# Editing a nanobody against an Okeania KilA-N domain-containing protein

The target, a KilA-N domain-containing protein from an unclassified Okeania (possibly just one domain of it): MHYIEHSVRELVVTQRHSDGYINATKLARAYKNKTGKYKNPNSWFEKDRTNEYIELLSDKTRIEVYHLVEKKGEGKNQQVWIHPKLAVSFAMWLSPEFEMMVSEWVEQWLFTNQKPAIQEPIKLHPYQRVWYERLRLFEEKTKLPKGRWCVFEEVGKLMRNLESNNVSLHE

The starting binder, a nanobody (VHH) numbered sequentially rather than by an antibody scheme: EVQLVESGGGVVQPGGSLRLSCVASRITVSLNNMAWYRQTPGNQRDWLATITKSGGQIYADSVKGRFTVSRDNAKNTVYLQMNSLRPEDTALYYCRDSFSPYWGQGTLVTVSS

Backbone model:
């Protein structure tokens, strides 16, 4: 079983056991079912305050934004899974009742699952991993008058060479 | 495939200014949150600024007041105006849709005497 199931009246909102992510699509459906009111999740996502929170959370946790808000499926079958802290923020936007409820779900998950948060390291494209060393070699080895080696064309040449993945950094 | 082409980097003296450009294809900059990042050797990428779909501007504390993010929807381009540059701003600069894994090649900024 990969999911924790939370009953909200006759509907179920799912939470991933491994990382605590909550299905925001189902949470929004549960809100509509319970209150009769429609709140479009896109309206929450478009708020500047929400986007500021997402960027700050990404910076603090070092989790990429596209991992904090995971979209699965396409079109009408799309489901959105969000980080536990974002789930609390989304629930606050829905109502105080949902805020308390989701906060309790996150607390229960944390208490029963005390593993460190899973973070995926940032992956650089192969040519990006080597570019710093090549540019540092350029800066260390230039004996030309200042201004003559400071051109975008030289950076472009380095970037193209790095795309080969055959360039050794130790030579 | 989404392509992001950063440009406008170069060598500048401390206190100088540069304007970076990010031309996007297969993604509409006005329909996405677009962000600027920078990276130095041996370190993780750092977020700098985001321009939201609505045009809201969000900045990291380290660049607030010195950098300005903007966009030109007709050119499908995002800009980063960098003022009062410091040697610590030397890095490879990237733009990206905040919600996707696509990265451009970056543009190098060197701030040096």
């Amino acid at each position: 079983m990969h999911y924790i199931e939370h009953s909200v009246r006759e509907l179920v909102v799912t939470q991933r056991h491994s990382d605590g992510y909550i299905n925001a699509t189902k949470l929004a459906r549960a809100y509509k079912n319970k209150t009769g009111k429609y709140k479009n999740p896109n309206s929450w996502f478009e708020k500047d305050r929400t986007n500021e929170y997402i960027e700050l959370l990404s910076d603090k946790t070092r989790i990429e934004v596209y991992h904090l808000v995971e979209k699965k499926g396409e079109g009408k079958n799309q489901q959105v899974w969000i980080h536990p802290k974002l789930a609390v923020s989304f629930a606050m936007w829905l109502s105080p009742e949902f805020e308390m409820m989701v906060s309790e779900w996150v607390e229960q998950w944390l208490f029963t699952n005390q593993k460190p948060a899973i973070q995926e390291p940032i992956k650089l494209h192969p040519y990006q991993r080597v570019w710093y060393e090549r540019l540092r070699l350029f800066e260390e080895k230039t004996k030309l008058p200042k201004g003559r080696w400071c051109v975008f064309e030289e950076v472009g040449k380095l970037m193209r060479n790095l795309e080969s993945n055959n360039v050794s950094l130790h030579e | 495939e989404v392509q992001l082409v950063e440009s406008g980097g170069g060598v500048v003296q401390p206190g100088g200014s540069l304007r970076l450009s990010c031309v996007a294809s297969r993604i509409t900059v006005s329909l996405n949150n677009m962000a600027w990042y920078r990276q130095t050797p041996g370190n993780q990428r750092d977020w700098l600024a985001t321009i939201t779909k609505s045009g809201g501007q969000i900045y990291a504390d380290s660049v607030k007041g010195r950098f300005t993010v903007s966009r030109d929807n007709a050119k499908n381009t995002v800009y980063l105006q960098m003022n009062s540059l410091r040697p610590e701003d030397t890095a490879l600069y990237y733009c990206r849709d905040s919600f996707s894994p696509y990265w451009g090649q970056g543009t190098l900024v060197t701030v040096s005497s």

The site was largely helical and acidic, lined by target E46, D48, E52, E55 and D59 around polar N51. Target I54, L56, V65, Y66 and the strand residue V69 supplied hydrophobic surface, while R62 and E64 sat in loops. All structures and binding changes here were computed, not observed in an experiment.

## 1. S98I + S100D

In the S98I + S100D mutant, predicted recognition of the target was poorer than in the starting design. In the binder's CDR3, S98 had hydrogen-bonded to target E55, and S100 had grazed target Y66. The mutant could not be placed reliably. Isoleucine removed a hydroxyl and aspartate brought negative charge to an acidic site, so either could have been responsible.

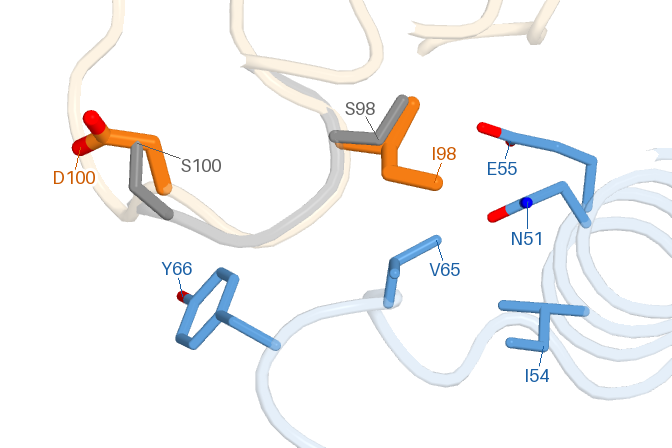
S98I + S100D overlaid on the earlier pose near target E55 and Y66, with old side chains gray, new ones orange and target residues blue. Only one of the repeated predictions is pictured each time, with dashes for its possible hydrogen bonds; the text follows the consensus of the predictions, so the two can differ.

## 2. T52I

For T52I, we'd expect stronger binding than the starting design's. The CDR2 threonine had hydrogen-bonded to target D48, whereas isoleucine rested against target D48 and N51. The pose shifted: binder I58 traded target N51 for E55, and framework L92 left target W131. Even polar residues offer carbon surface, and covering it may have been worth more than the hydrogen bond. T52I was carried forward.

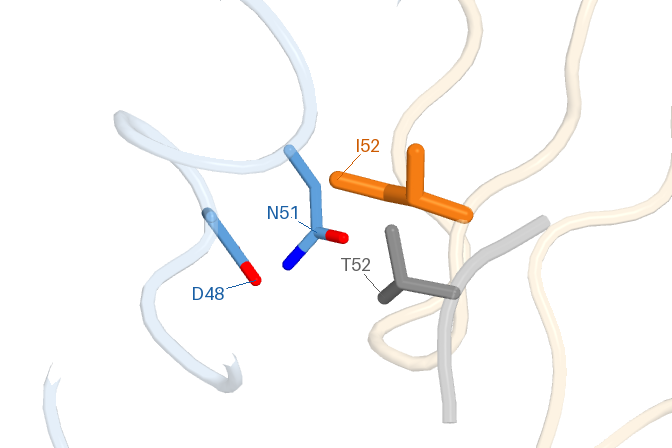
T52I beside target D48 and N51.

## 3. F99W

F99W raised predicted binding over the best design so far. The CDR3 phenylalanine had touched target V65 and V69, and tryptophan added target Y66. As the pose adjusted, binder I58 gained target L56 and binder S98 lost target V65. The larger ring system probably covered this hydrophobic patch more fully. F99W was kept alongside T52I.

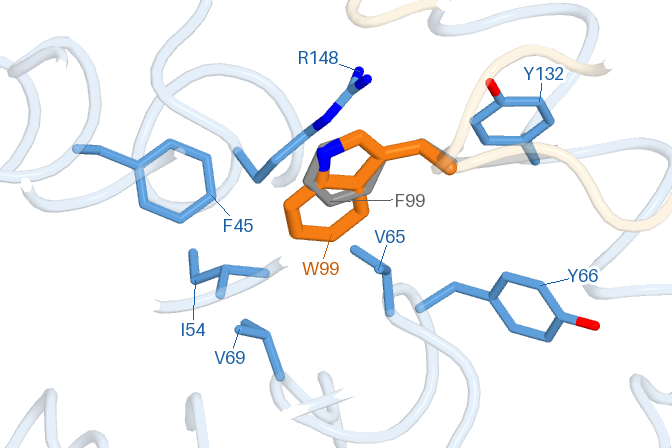
F99W near target V65, Y66 and V69, with the old binder overlaid on the new pose.

## 4. W99R

The W99R mutant was modelled as engaging the target far less strongly than the best design so far. Arginine gave up tryptophan's contacts with target V65, Y66 and V69, instead hydrogen-bonding to target N51 and the backbone of target F45. The pose shifted, and binder I58 lost target L56. New hydrogen bonds were apparently a poor exchange for covering the patch.

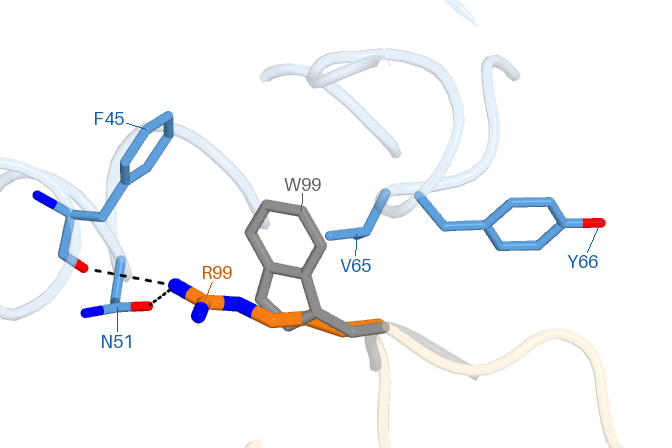
W99R among target F45, N51, V65 and Y66, with the old binder overlaid on the new pose.

## 5. N32R + W99E

With N32R + W99E, predicted recognition was much poorer than in the best design so far. Binder N32, in CDR1, had hydrogen-bonded to target E140, and W99 had covered the hydrophobic patch. No dependable pose emerged. Another charged replacement for tryptophan could explain the loss, but N32R's share remained unknown.

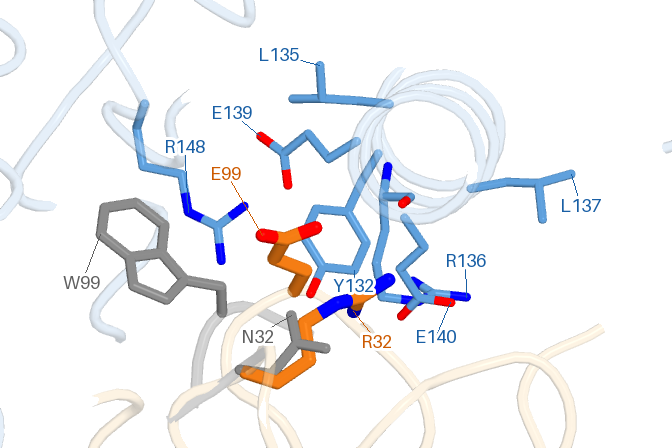
N32R + W99E overlaid on the earlier pose, with target residues including R136, E140 and R148.

## 6. I52V

For I52V, we'd expect weaker binding than the best design so far. Isoleucine had sat against target D48 and N51, while valine, one carbon shorter, only brushed them in a different pose. This suggested that position 52 needed reach as well as hydrophobicity.

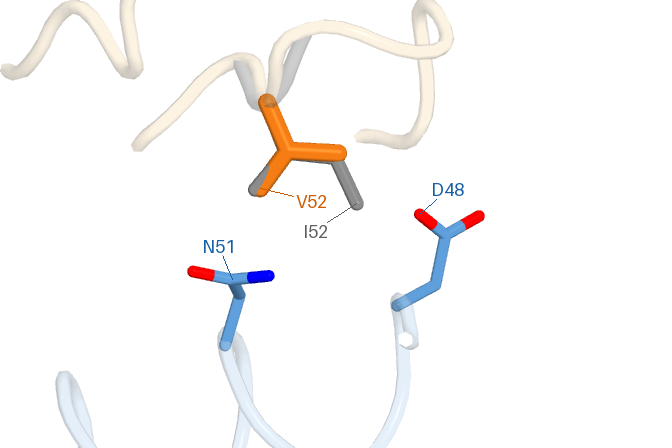
I52V beside target D48 and N51, with the old binder overlaid on the new pose.

## 7. G56V + I58V

G56V + I58V put predicted binding above the best design so far. In CDR2, G56 had made no lasting contact, but V56 lay against target D48 and E52. V58 retained isoleucine's contacts with target E52 and L56 while dropping E55. The pose shifted, and binder I52 lost target D48. Filling the space beside glycine plausibly helped, although neither edit was tested alone. Both were carried forward, joining T52I and F99W.

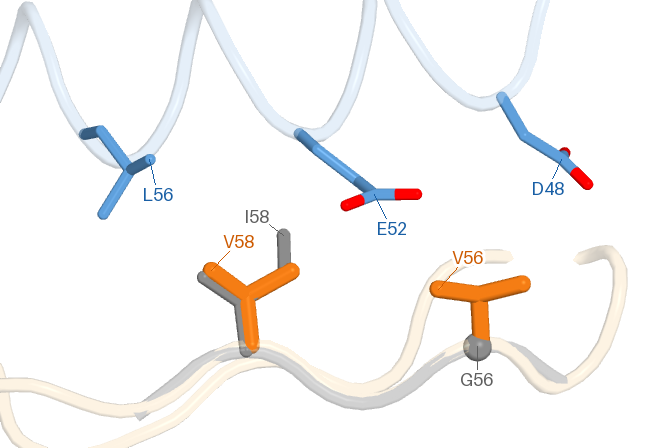
G56V + I58V near target D48, E52 and L56, with the old binder overlaid on the new pose.

## 8. N33Y

The N33Y mutant was predicted to engage the target much less strongly than the best design so far. The CDR1 asparagine had hydrogen-bonded to target N51. Tyrosine did so too and also leaned against it, so these contacts did not explain the drop. The pose was different, perhaps because the ring did not fit the earlier arrangement.

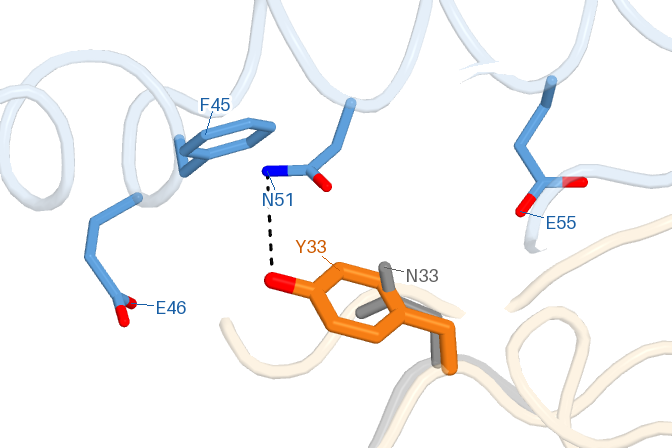
N33Y near target N51 and E55, with the old binder overlaid on the new pose.

## 9. T50R + W99F

In the T50R + W99F mutant, computed recognition was far poorer than in the best design so far. Binder T50, in CDR2, had both nestled against and hydrogen-bonded to target E55, while W99 had spanned target V65, Y66 and V69. The mutant's placement was uncertain. Arginine complements glutamate in charge but may have been too long here, and the smaller ring at 99 could also account for the loss.

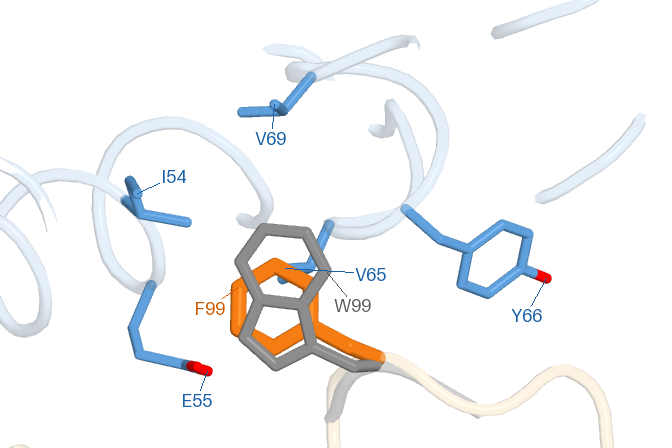
The W99F edit overlaid on the earlier pose near target V65, Y66 and V69.

## 10. N33H + R96V

For N33H + R96V, we'd expect far weaker binding than the best design so far. Binder N33 had hydrogen-bonded to target N51, and R96 in CDR3 had formed a salt bridge with target E64. No trustworthy pose was found. Valine could not preserve the salt bridge, and histidine again put a ring at 33, but their effects could not be separated.

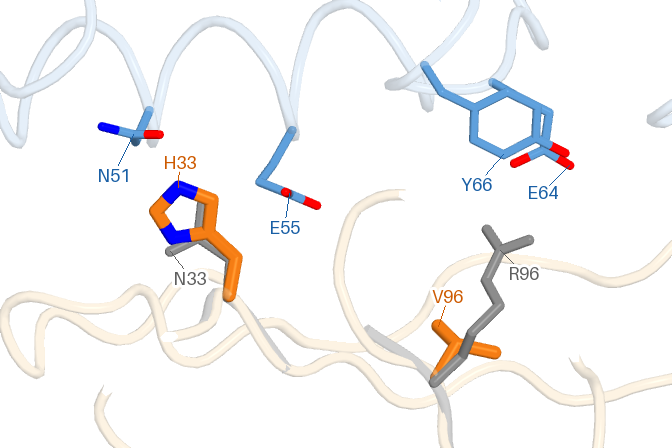
N33H + R96V overlaid on the earlier pose near target N51 and E64.

## 11. T50H

T50H sent predicted binding well below the best design so far. Threonine had offered target E55 a hydroxyl and a close fit, whereas the histidine mutant had no convincing placement. Histidine can donate hydrogen bonds too, so its bulk or geometry was the likelier problem.

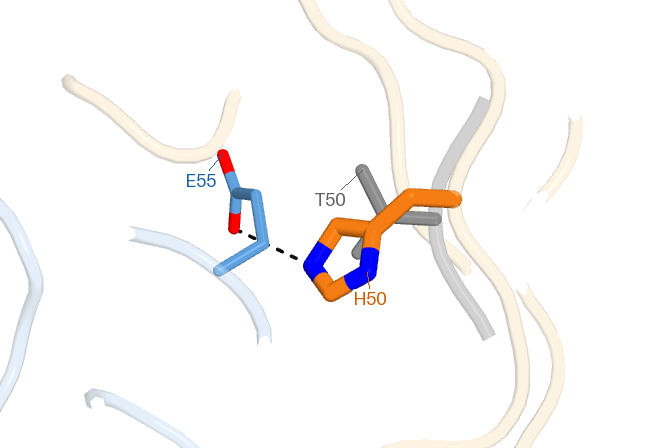
T50H beside target E55.

## 12. V58N

The V58N mutant was modelled as engaging the target far more weakly than the best design so far. Valine had rested on target E52 and L56, and with asparagine the pose could not be pinned down. A polar amide probably suited the leucine poorly, given that both isoleucine and valine had been accommodated here.

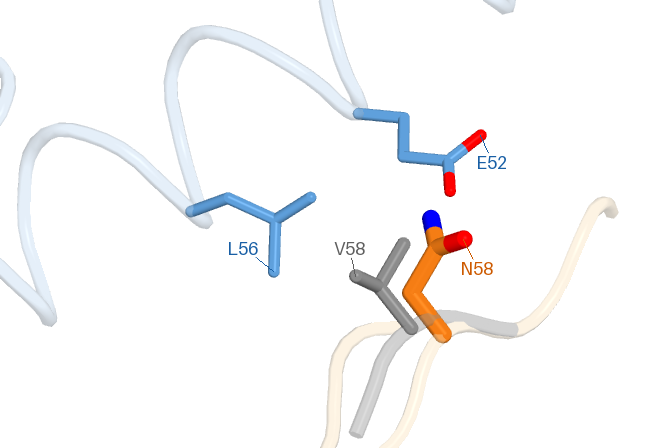
V58N beside target E52 and L56.

## 13. S98W

With S98W, predicted recognition was poorer than in the best design so far. Like serine, tryptophan hydrogen-bonded to target E55, and it also pressed against target N51, I54, E55 and V65. However, the pose shifted, separating binder V58 from target L56, W99 from target V69, and P101 from target Y66. The local gain seemed to come at its neighbors' expense.

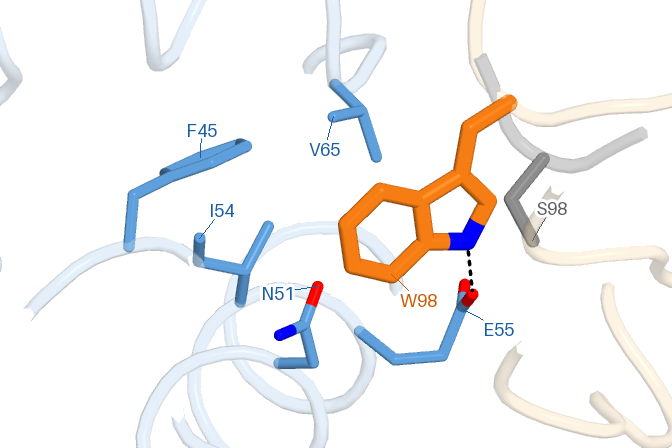
S98W among target N51, I54, E55 and V65.

## 14. I52D + Y59W

For I52D + Y59W, we'd expect much weaker binding than the best design so far. In CDR2, I52 had lain against target N51, while Y59 had no persistent contact. The mutant yielded no reliable pose. Aspartate near target D48, E52 and E55 made charge repulsion a reasonable suspect, though Y59W could not be ruled out.

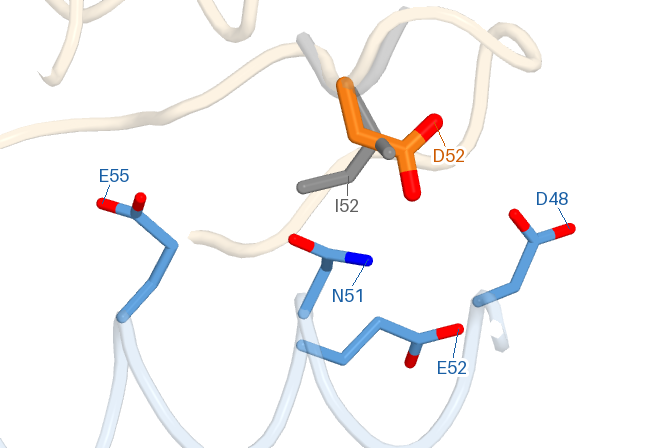
The I52D edit overlaid on the earlier pose near target D48, N51, E52 and E55.

## 15. W99F

W99F alone dropped predicted binding far below the best design so far. In a different pose, phenylalanine kept target V65 but lost Y66 and V69. This supported the idea that the patch needed tryptophan's breadth. It also meant that the loss in mutant 9 could not be pinned on T50R.

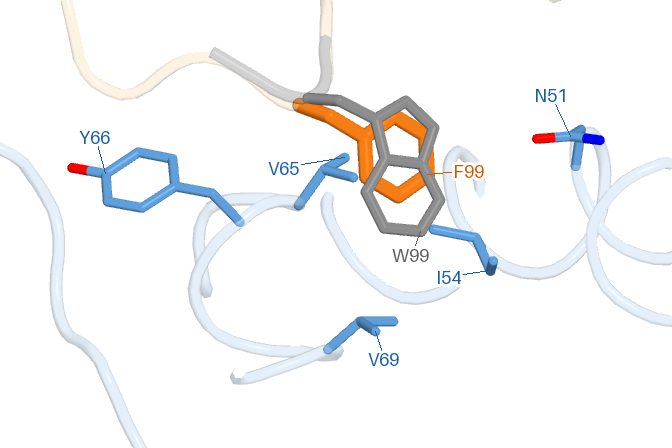
W99F near target V65, Y66 and V69, with the old binder overlaid on the new pose.

## 16. T50V

The T50V mutant was predicted to engage the target far less strongly than the best design so far, and it could not be positioned with confidence. Valine is nearly threonine's shape but has a methyl in place of the hydroxyl, which pointed to the hydrogen bond with target E55. Taken with T50H, this suggested that position 50 needed both a donor and a compact shape.

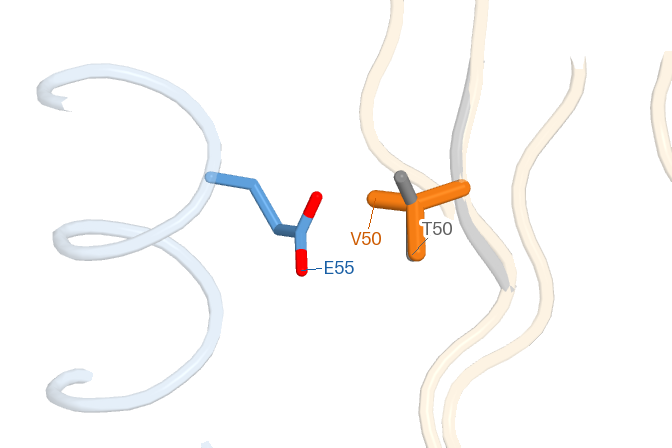
T50V overlaid on the earlier pose beside target E55.

## What the predictions favor

The best design overall was mutant 7, carrying T52I + G56V + I58V + F99W: EVQLVESGGGVVQPGGSLRLSCVASRITVSLNNMAWYRQTPGNQRDWLATIIKSGVQVYADSVKGRFTVSRDNAKNTVYLQMNSLRPEDTALYYCRDSWSPYWGQGTLVTVSS

Its predicted binding was far better than the starting design's, and its modelled interface was moderately confident.

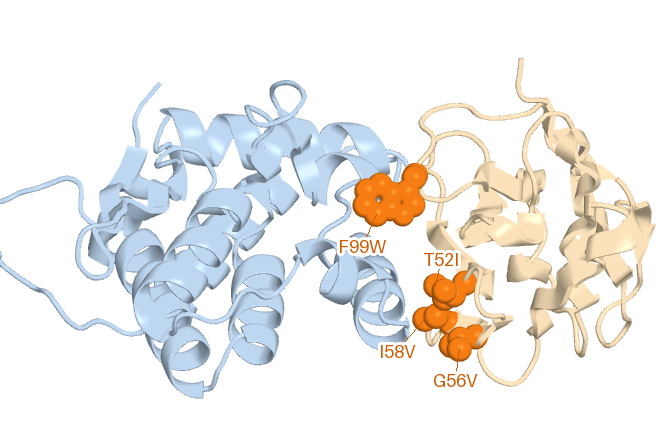
The final complex, with the target pale blue, the binder pale orange and the side chains that differ from the start as orange spheres.

The predictions favored hydrophobic coverage around preserved polar contacts. On the binder, that meant tryptophan at 99 across target V65, Y66 and V69, and isoleucine at 52 against target N51. Valines at 56 and 58, favored as a pair, covered target D48, E52 and L56.

Compact polar side chains suited the center, with binder T50 and S98 bonding to target E55 and binder N33 to target N51. Salt bridges joined binder D46, K53 and R96 to target R62, E46 and E64, respectively. Binder S54 bonded to target D48, W47 lay along target E55, L56 and D59, and P101 met target Y66. None of those last contacts or salt bridges was tested in isolation.

The predictions argued against bulky rings at 33, 50 or 98, losing the hydroxyl at 50, trimming 52 to valine, a polar amide at 58, and a smaller or charged residue at 99. Added negative charge also looked unpromising at this acidic site, though it only ever appeared alongside another edit.